Designing a nanobody against an FCD domain-containing protein

The starting design is a 123-residue nanobody (VHH), and the modelling cannot say with confidence how it sits on its target, an FCD domain-containing protein. All structures and outcomes here are computed predictions, and none comes from an experiment.

Target sequence: MTADLRRSLLELHRLLLDHQRRQVERISGRMSAAELLQAATEDLRFSWITELFGPIAALDAAHHDGDEAAAERATEQLRALLLEPDPEGGFGRRYLQVLQEEPAVVLVHRDVTAALR

Starting nanobody: AVQLQASGGGFVQPGGSLRLSCAASGFLPNTFQMGWFRQAPGKEREFVSAIILLFGSAYYADSVKGRFTISRDNSKNTVYLQMNSLRAEDTATYYCAAKEPRTRNGPRATDYWGQGTQVTVSS

Modelled complex:
């Protein structure tokens, strides 16, 4: 995995967590960092983002280990999620909505998808 | 399965310092967070600090922010909690945990917990 792709994927994930935090805060009030971390592991409202986090972690581990087959599998998962998001899927539906709402995410999406192609 | 071994607890005077360690045996994917929870007698277990392994980002409960520092040694698969400026209210059993982020349509998230290590802060 290139350093640029790794950096862009991690930034994308961070922006999505921040977006979801703001959505929850509009309804439920401010979230502390401790509450956000607990929600990211236990709250179904954040679970759609974990579908992206898993393949990013797998790609990072494959790069570290020099495992090309694992890297290709993780890259294929990322392409499926990000190049053709399923508007009916858990991740894809939410992600497509975020792209309509968040210019910073659109910019990083462009970088990530160009690197994945 | 992953086993977590917490150590480093003890008795200290207020204002003192302790360093807790949590070593993970076996493979723990970078999708997990590792961190510390504590429970005083008669109270509910509460979050203290955690680090998201993939990001390296550290998070703290408000009550310990500025006094505690969490860190990770990837080569030893170990996280540390440096506890400074300890107060009587920090007295508790401290538990190391590794927690998997919940997936939308997957099985329930996996939590691993270590045995507790006692921290006692008293004059």
């Amino acid at each position: 995995m290139t350093a640029d792709l790794r950096r862009s994927l991690l930034e994308l994930h961070r922006l999505l967590l921040d977006h979801q935090r703001r959505q929850v805060e509009r309804i439920s009030g401010r979230m502390s960092a401790a509450e956000l971390l607990q929600a990211a592991t236990e709250d179904l409202r954040f679970s759609w983002i974990t579908e992206l986090f898993g393949p990013i972690a797998a790609l990072d581990a494959a790069h570290h280990d020099g495992d090309e087959a694992a890297a290709e599998r993780a890259t294929e998962q990322l392409r499926a999620l990000l190049l053709e998001p399923d508007p009916e899927g858990g991740f894809g539906r939410r992600y497509l909505q975020v792209l309509q709402e968040e210019p910073a995410v659109v910019l990083v999406h462009r970088d990530v998808t160009a690197a994945l192609r | 399965a992953v086993q977590l071994q917490a150590s480093g607890g003890g008795f200290v005077q207020p204002g003192g310092s302790l360093r807790l360690s949590c070593a993970a045996s076996g493979f723990l994917p970078n999708t997990f967070q590792m961190g510390w929870f504590r429970q005083a007698p008669g109270k509910e277990r509460e979050f203290v600090s955690a680090i998201i392994l993939l990001f390296g980002s550290a998070y703290y409960a408000d009550s310990v922010k500025g006094r505690f520092t969490i860190s990770r040694d990837n080569s030893k698969n170990t996280v540390y909690l440096q506890m400074n400026s300890l107060r009587a209210e920090d007295t508790a059993t401290y538990y190391c945990a590794a927690k998997e982020p919940r997936t939308r349509n997957g099985p329930r998230a996996t939590d691993y917990w270590g045995q507790g290590t006692q921290v006692t802060v008293s004059s």

Numbering is sequential along each chain, with no antibody scheme. Edits are always to the binder, whose binding loops are CDR1, CDR2 and CDR3. Each mutant is made from, and compared with, the best design so far, called the baseline.

1. What does L54S in CDR2 do? Prediction: The mutant ranks worse, and leucine stays. Serine swaps a hydrophobic side chain for a small polar one, but neither design is placed reliably, so contacts cannot explain the result.

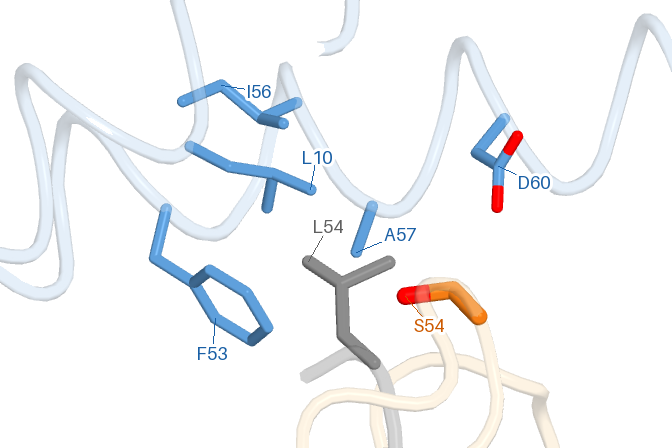
L54S near target L10, F53, I56, A57 and D60, with the old side chain gray, the new one orange and target residues blue. Each close-up shows one of several predicted models, with close polar atoms joined by dashes; the description keeps to bonds found in a majority of the models.

2. How does R104F in CDR3 fare? Prediction: It scores below the baseline and is dropped. An aromatic ring replaces a flexible, positively charged side chain, and the binder's position remains too uncertain to show why that matters.

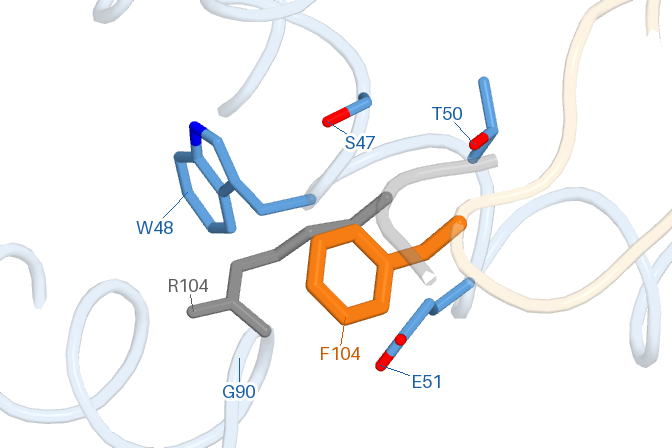
R104F near target S47, W48, T50, E51 and G90.

3. What if CDR3 takes R102T and T103L together? Prediction: The pair is inferior by the score, so neither is kept. The loop loses a charge and gains a hydrophobic side chain. There is still no dependable pose, and the two effects cannot be separated.

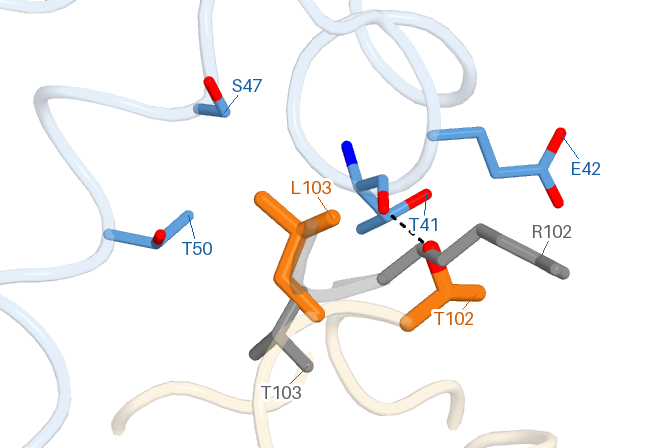
R102T and T103L near target T41, E42, S47 and T50, with the old binder overlaid on the new pose.

4. What follows from Q33Y in CDR1? Prediction: This mutant ranks far better and becomes the baseline. The binder now takes a defined position, with Y33 against target L37 and T41. Tyrosine's broad, rigid ring probably covers this helical patch better than a flexible, polar glutamine can.

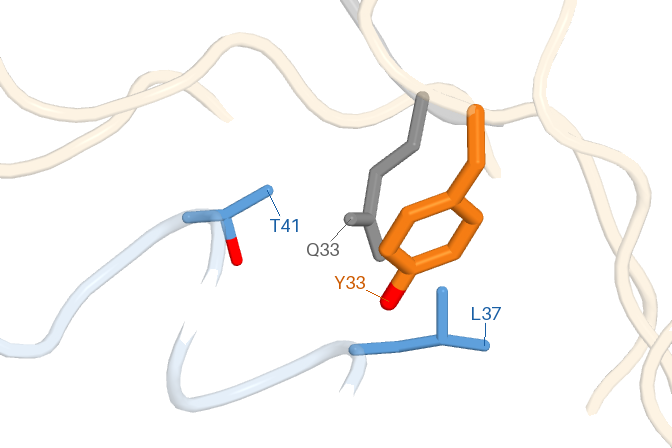
Q33Y beside target L37 and T41.

5. How does R104H in CDR3 compare? Prediction: It ranks about level with the baseline, and arginine stays. Binder R104 forms a salt bridge with target E51 and rests against G90, whereas histidine touches and hydrogen-bonds to target S47. One polar contact seems able to stand in for another here.

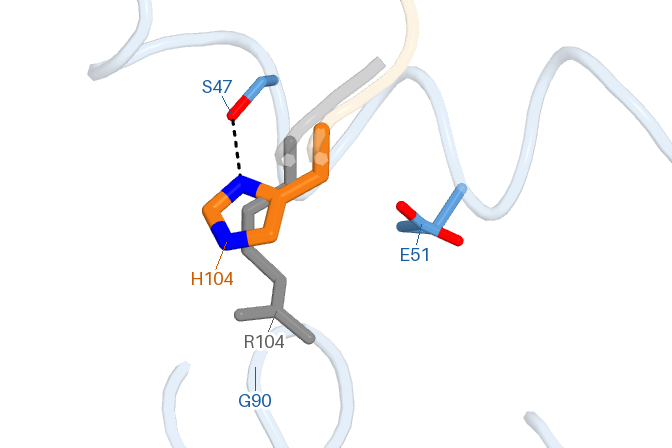
R104H with target S47, E51 and G90.

6. What is the effect of A50V in CDR2? Prediction: The mutant scores below the baseline and is set aside. Alanine only grazes target L37, while valine presses against it, and binder K99 gains contacts with target T41 and E42. However, binder F32, Y33 and I52 lose their packing with target L17, T41 and L37, respectively. The extra bulk may displace its neighbours.

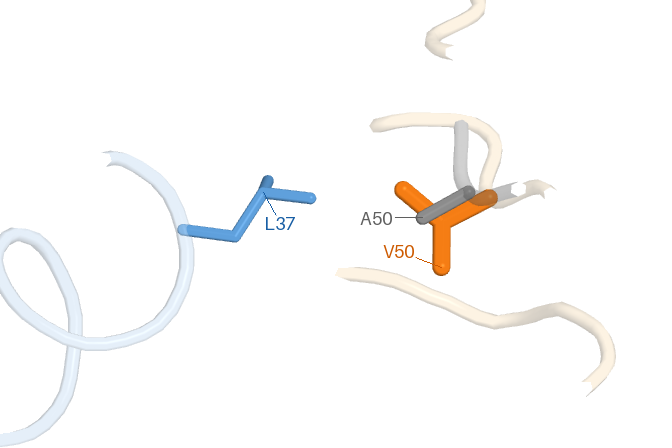
A50V beside target L37.

7. Where does F27H in CDR1 rank? Prediction: It ranks far worse, so phenylalanine remains. Binder F27 lies against target A61 and H64, but the smaller, more polar histidine holds no lasting contact. Binder F32 also loses target L17, A40 and T41. New contacts from binder N30, L54 and F55 apparently do not compensate.

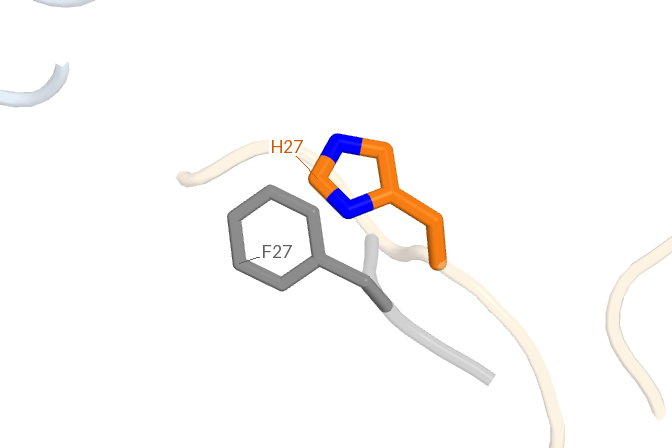
F27H, with the old binder overlaid on the new pose and no target residue near enough to draw.

8. What happens with R102Y in CDR3? Prediction: The mutant is far inferior by the score and is discarded. Binder R102 makes a backbone-to-backbone hydrogen bond with target T41, another hydrogen bond involving backbone with T50, and packing contacts with E42 and L44. With tyrosine, the binder's placement becomes uncertain. A stiff ring may not fit where arginine lets the loop lie close.

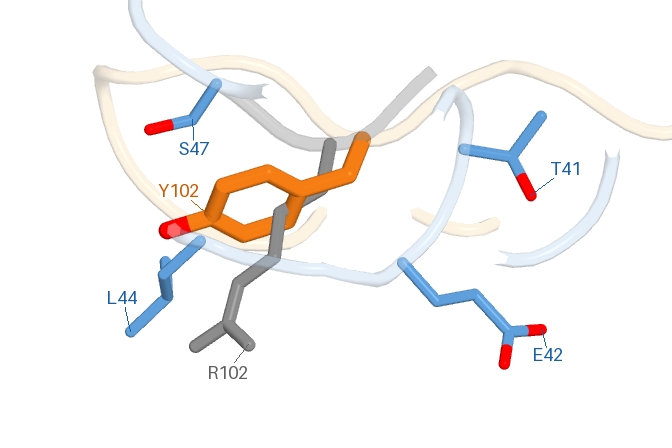
R102Y near target T41, E42, L44 and S47.

9. How does L54D in CDR2 fare? Prediction: It scores far below the baseline, which keeps leucine. Binder L54 nestles among target L10, F53, A57 and D60, while the mutant has no reliable pose. Aspartate is likely a poor match because it brings a negative charge to a mostly hydrophobic patch beside another acid.

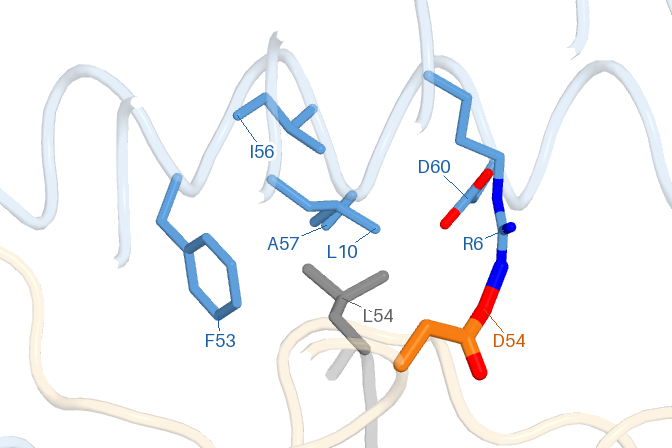
L54D near target R6, L10, F53, I56, A57 and D60.

10. What do N30V in CDR1 and Y59G in CDR2 do together? Prediction: They rank far worse, and both are dropped. In the baseline, binder N30 only brushes target F53, while binder Y59 covers target A33 and L37. The mutant cannot be placed confidently. Losing the tyrosine ring is a plausible cause, but neither edit is tested alone.

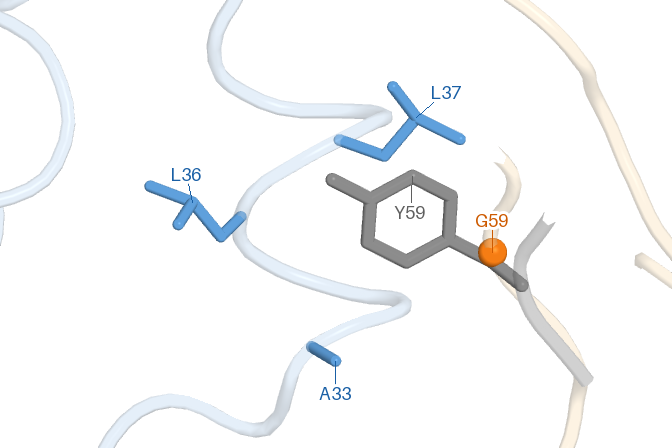
Y59G beside target A33, L36 and L37.

11. What comes of P101S in CDR3? Prediction: The mutant is inferior by the score, so proline stays. Binder P101 touches target T41, T50 and F53, of which serine retains only F53. Binder F32 and A109 also lose contacts, although L54 and K99 gain some. Proline probably supplies both nonpolar surface and a useful loop shape.

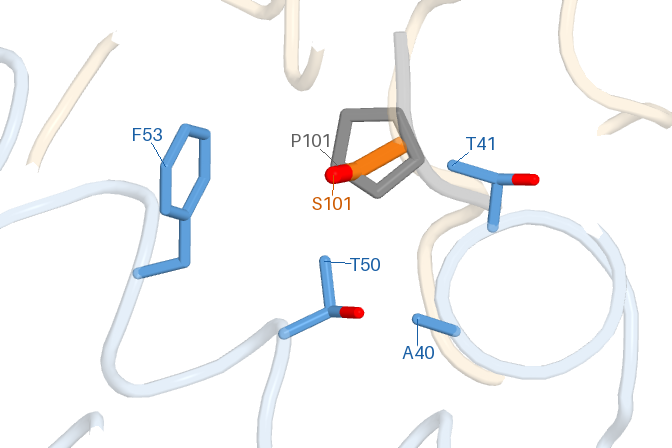
P101S with target A40, T41, T50 and F53.

12. Where does L54M in CDR2 rank? Prediction: It scores about the same as the baseline and is not adopted. Methionine keeps leucine's contacts with target L10, F53 and A57, and trades D60 for I56. Alongside the serine and aspartate mutants, this suggests that the position needs hydrophobic bulk more than one exact shape.

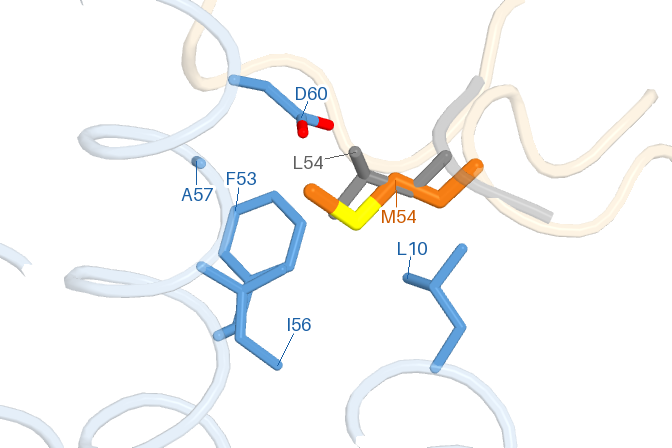
L54M among target L10, F53, I56, A57 and D60.

13. What if F55T in CDR2 is paired with E100G in CDR3? Prediction: The pair ranks worse and is left behind. Binder F55 meets target L10, H13 and L17, whereas threonine reaches only L10. Binder position 100 skims target T41 either way, and binder A109 loses its packing with target T41 and E42. Reduced packing may explain the drop, but either edit could be responsible.

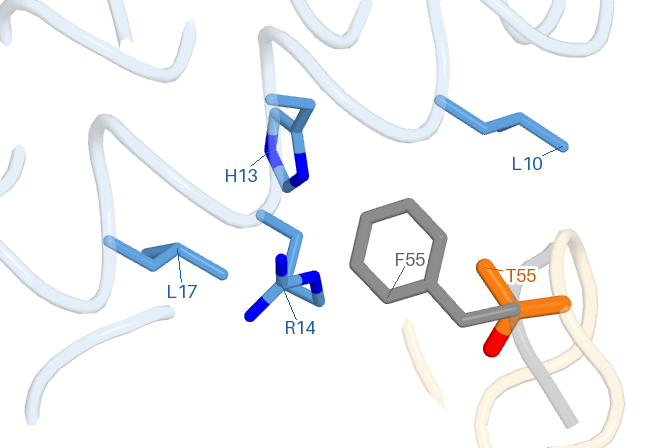
F55T near target L10, H13, R14 and L17.

14. How does F55Y in CDR2 compare? Prediction: The ranking is essentially unchanged, and the baseline stands. Tyrosine keeps target L10 and H13, exchanges L17 for R14, and adds a hydrogen bond to H13. Binder A109 meanwhile loses its packing with target E42. An added hydrogen bond need not bring a net gain.

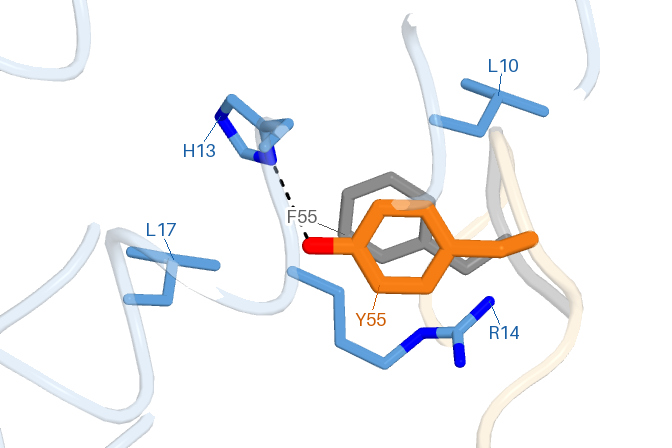
F55Y near target L10, H13, R14 and L17.

15. What does F55I in CDR2 do? Prediction: This mutant is far superior by the score, and F55I joins Q33Y in the baseline. Isoleucine sits against target L10 and R14, giving up H13 and L17. Elsewhere, binder P29 reaches target A61 in place of binder F27, and binder L54 shifts from target D60 to I56. Binder K99 gains a hydrogen bond to target Q38, while binder R102 loses one to target T50. A compact, fully nonpolar side chain may let the whole interface settle better.

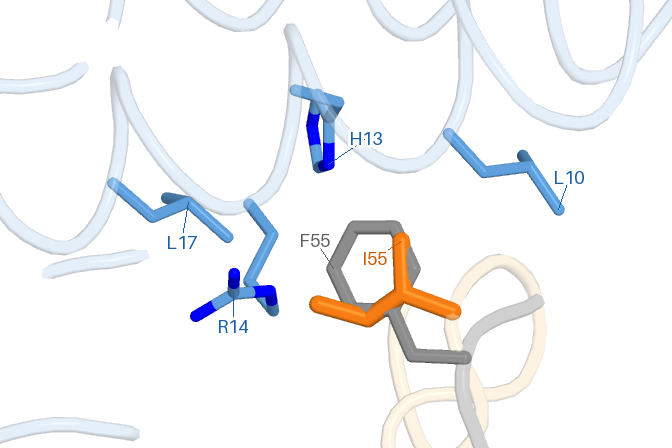
F55I near target L10, H13, R14 and L17.

16. What is the effect of N30S in CDR1? Prediction: It ranks about even, so the baseline is unchanged. Both asparagine and the smaller serine only graze target F53. Binder K99 gains packing with target E42, but binder D111 also comes near that like charge, and the effects may cancel.

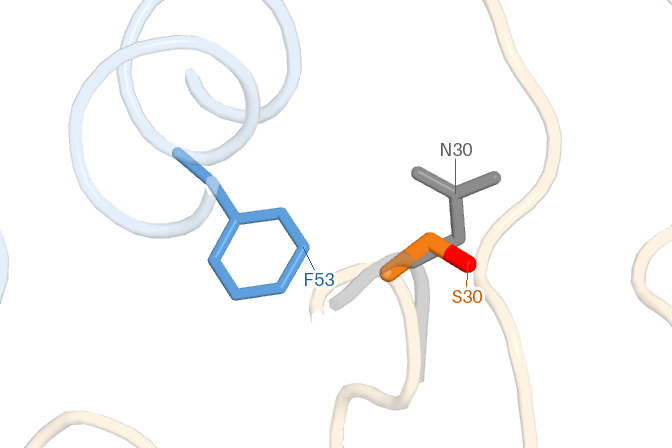
N30S beside target F53.

17. How does P29M in CDR1 fare? Prediction: The mutant scores on a par with the baseline, and proline remains. Methionine keeps the contact with target A61 and adds A58, while binder K99 gains packing with target E42. The extra contact brings no evident benefit.

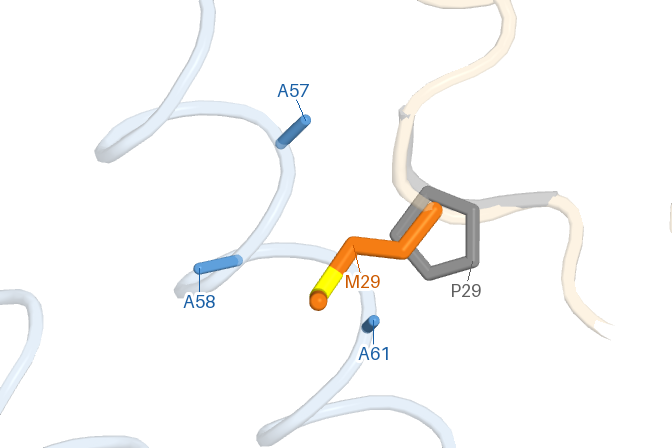
P29M with target A57, A58 and A61.

18. What follows from T31I in CDR1? Prediction: It ranks much the same, and the baseline holds. Threonine and the more hydrophobic isoleucine both make only glancing contact with target F53. Binder F32 picks up target H13, and binder L54 regains target D60, to little apparent effect.

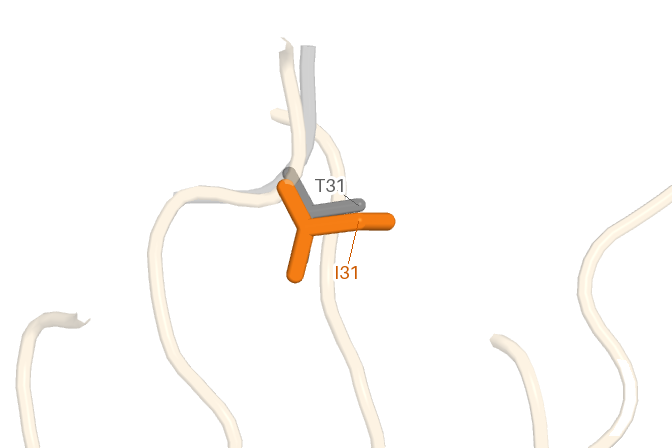
T31I, with no target residue near enough to draw.

19. What happens when CDR1 takes N30S and T31I together? Prediction: The pair scores above the baseline, and both edits are kept. Both positions still just brush target F53, and binder L54 regains target D60, as it does with T31I alone. The contacts do not explain why two individually neutral edits help together, though a change in loop shape is possible.

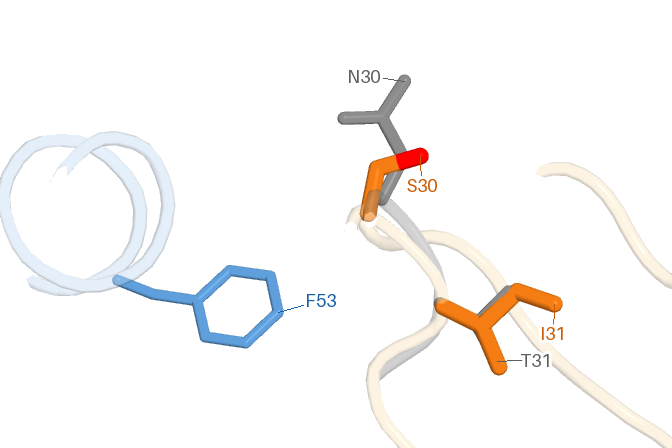
N30S and T31I beside target F53.

The best design overall carries N30S, T31I, Q33Y and F55I. It ranks far better than the start, and its interface is predicted with confidence.

Final nanobody: AVQLQASGGGFVQPGGSLRLSCAASGFLPSIFYMGWFRQAPGKEREFVSAIILLIGSAYYADSVKGRFTISRDNSKNTVYLQMNSLRAEDTATYYCAAKEPRTRNGPRATDYWGQGTQVTVSS

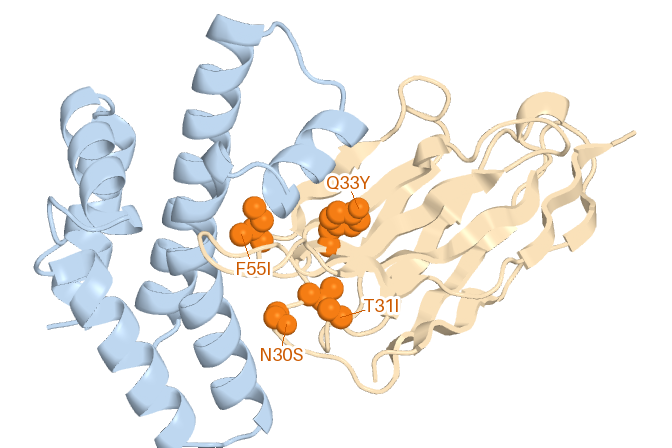
The whole final complex, with the target pale blue, the binder pale orange and side chains that differ from the start as orange spheres.

On this largely helical site, the predictions favor well-fitted hydrophobic packing. They prefer tyrosine at binder position 33, against target L37 and T41, with binder F47, I52 and Y59 also gathered around target L37. Binder position 54 suits leucine or methionine against target L10 and F53, and position 55 does best with isoleucine against target L10 and R14. Binder F32 and P101 add nonpolar contact across target T41 and F53. In CDR1, serine at 30 and isoleucine at 31 are favored as a pair.

Polar contacts complete the modelled interface. Arginine is favored at binder position 102, whose backbone pairs with that of target T41. Binder K99 and R108 form salt bridges with target E42, as binder K76 does with target D60. Binder R104 pairs with target E51, although histidine serves about as well.

The predictions argue against serine or aspartate at binder position 54, valine at 50, histidine at 27, serine at 101, tyrosine at 102 and phenylalanine at 104. They also disfavor R102T with T103L, N30V with Y59G, and F55T with E100G, each judged only as a pair. Overall, they favor side chains that fit without disturbing the packing around them, and an extra contact alone is often not enough.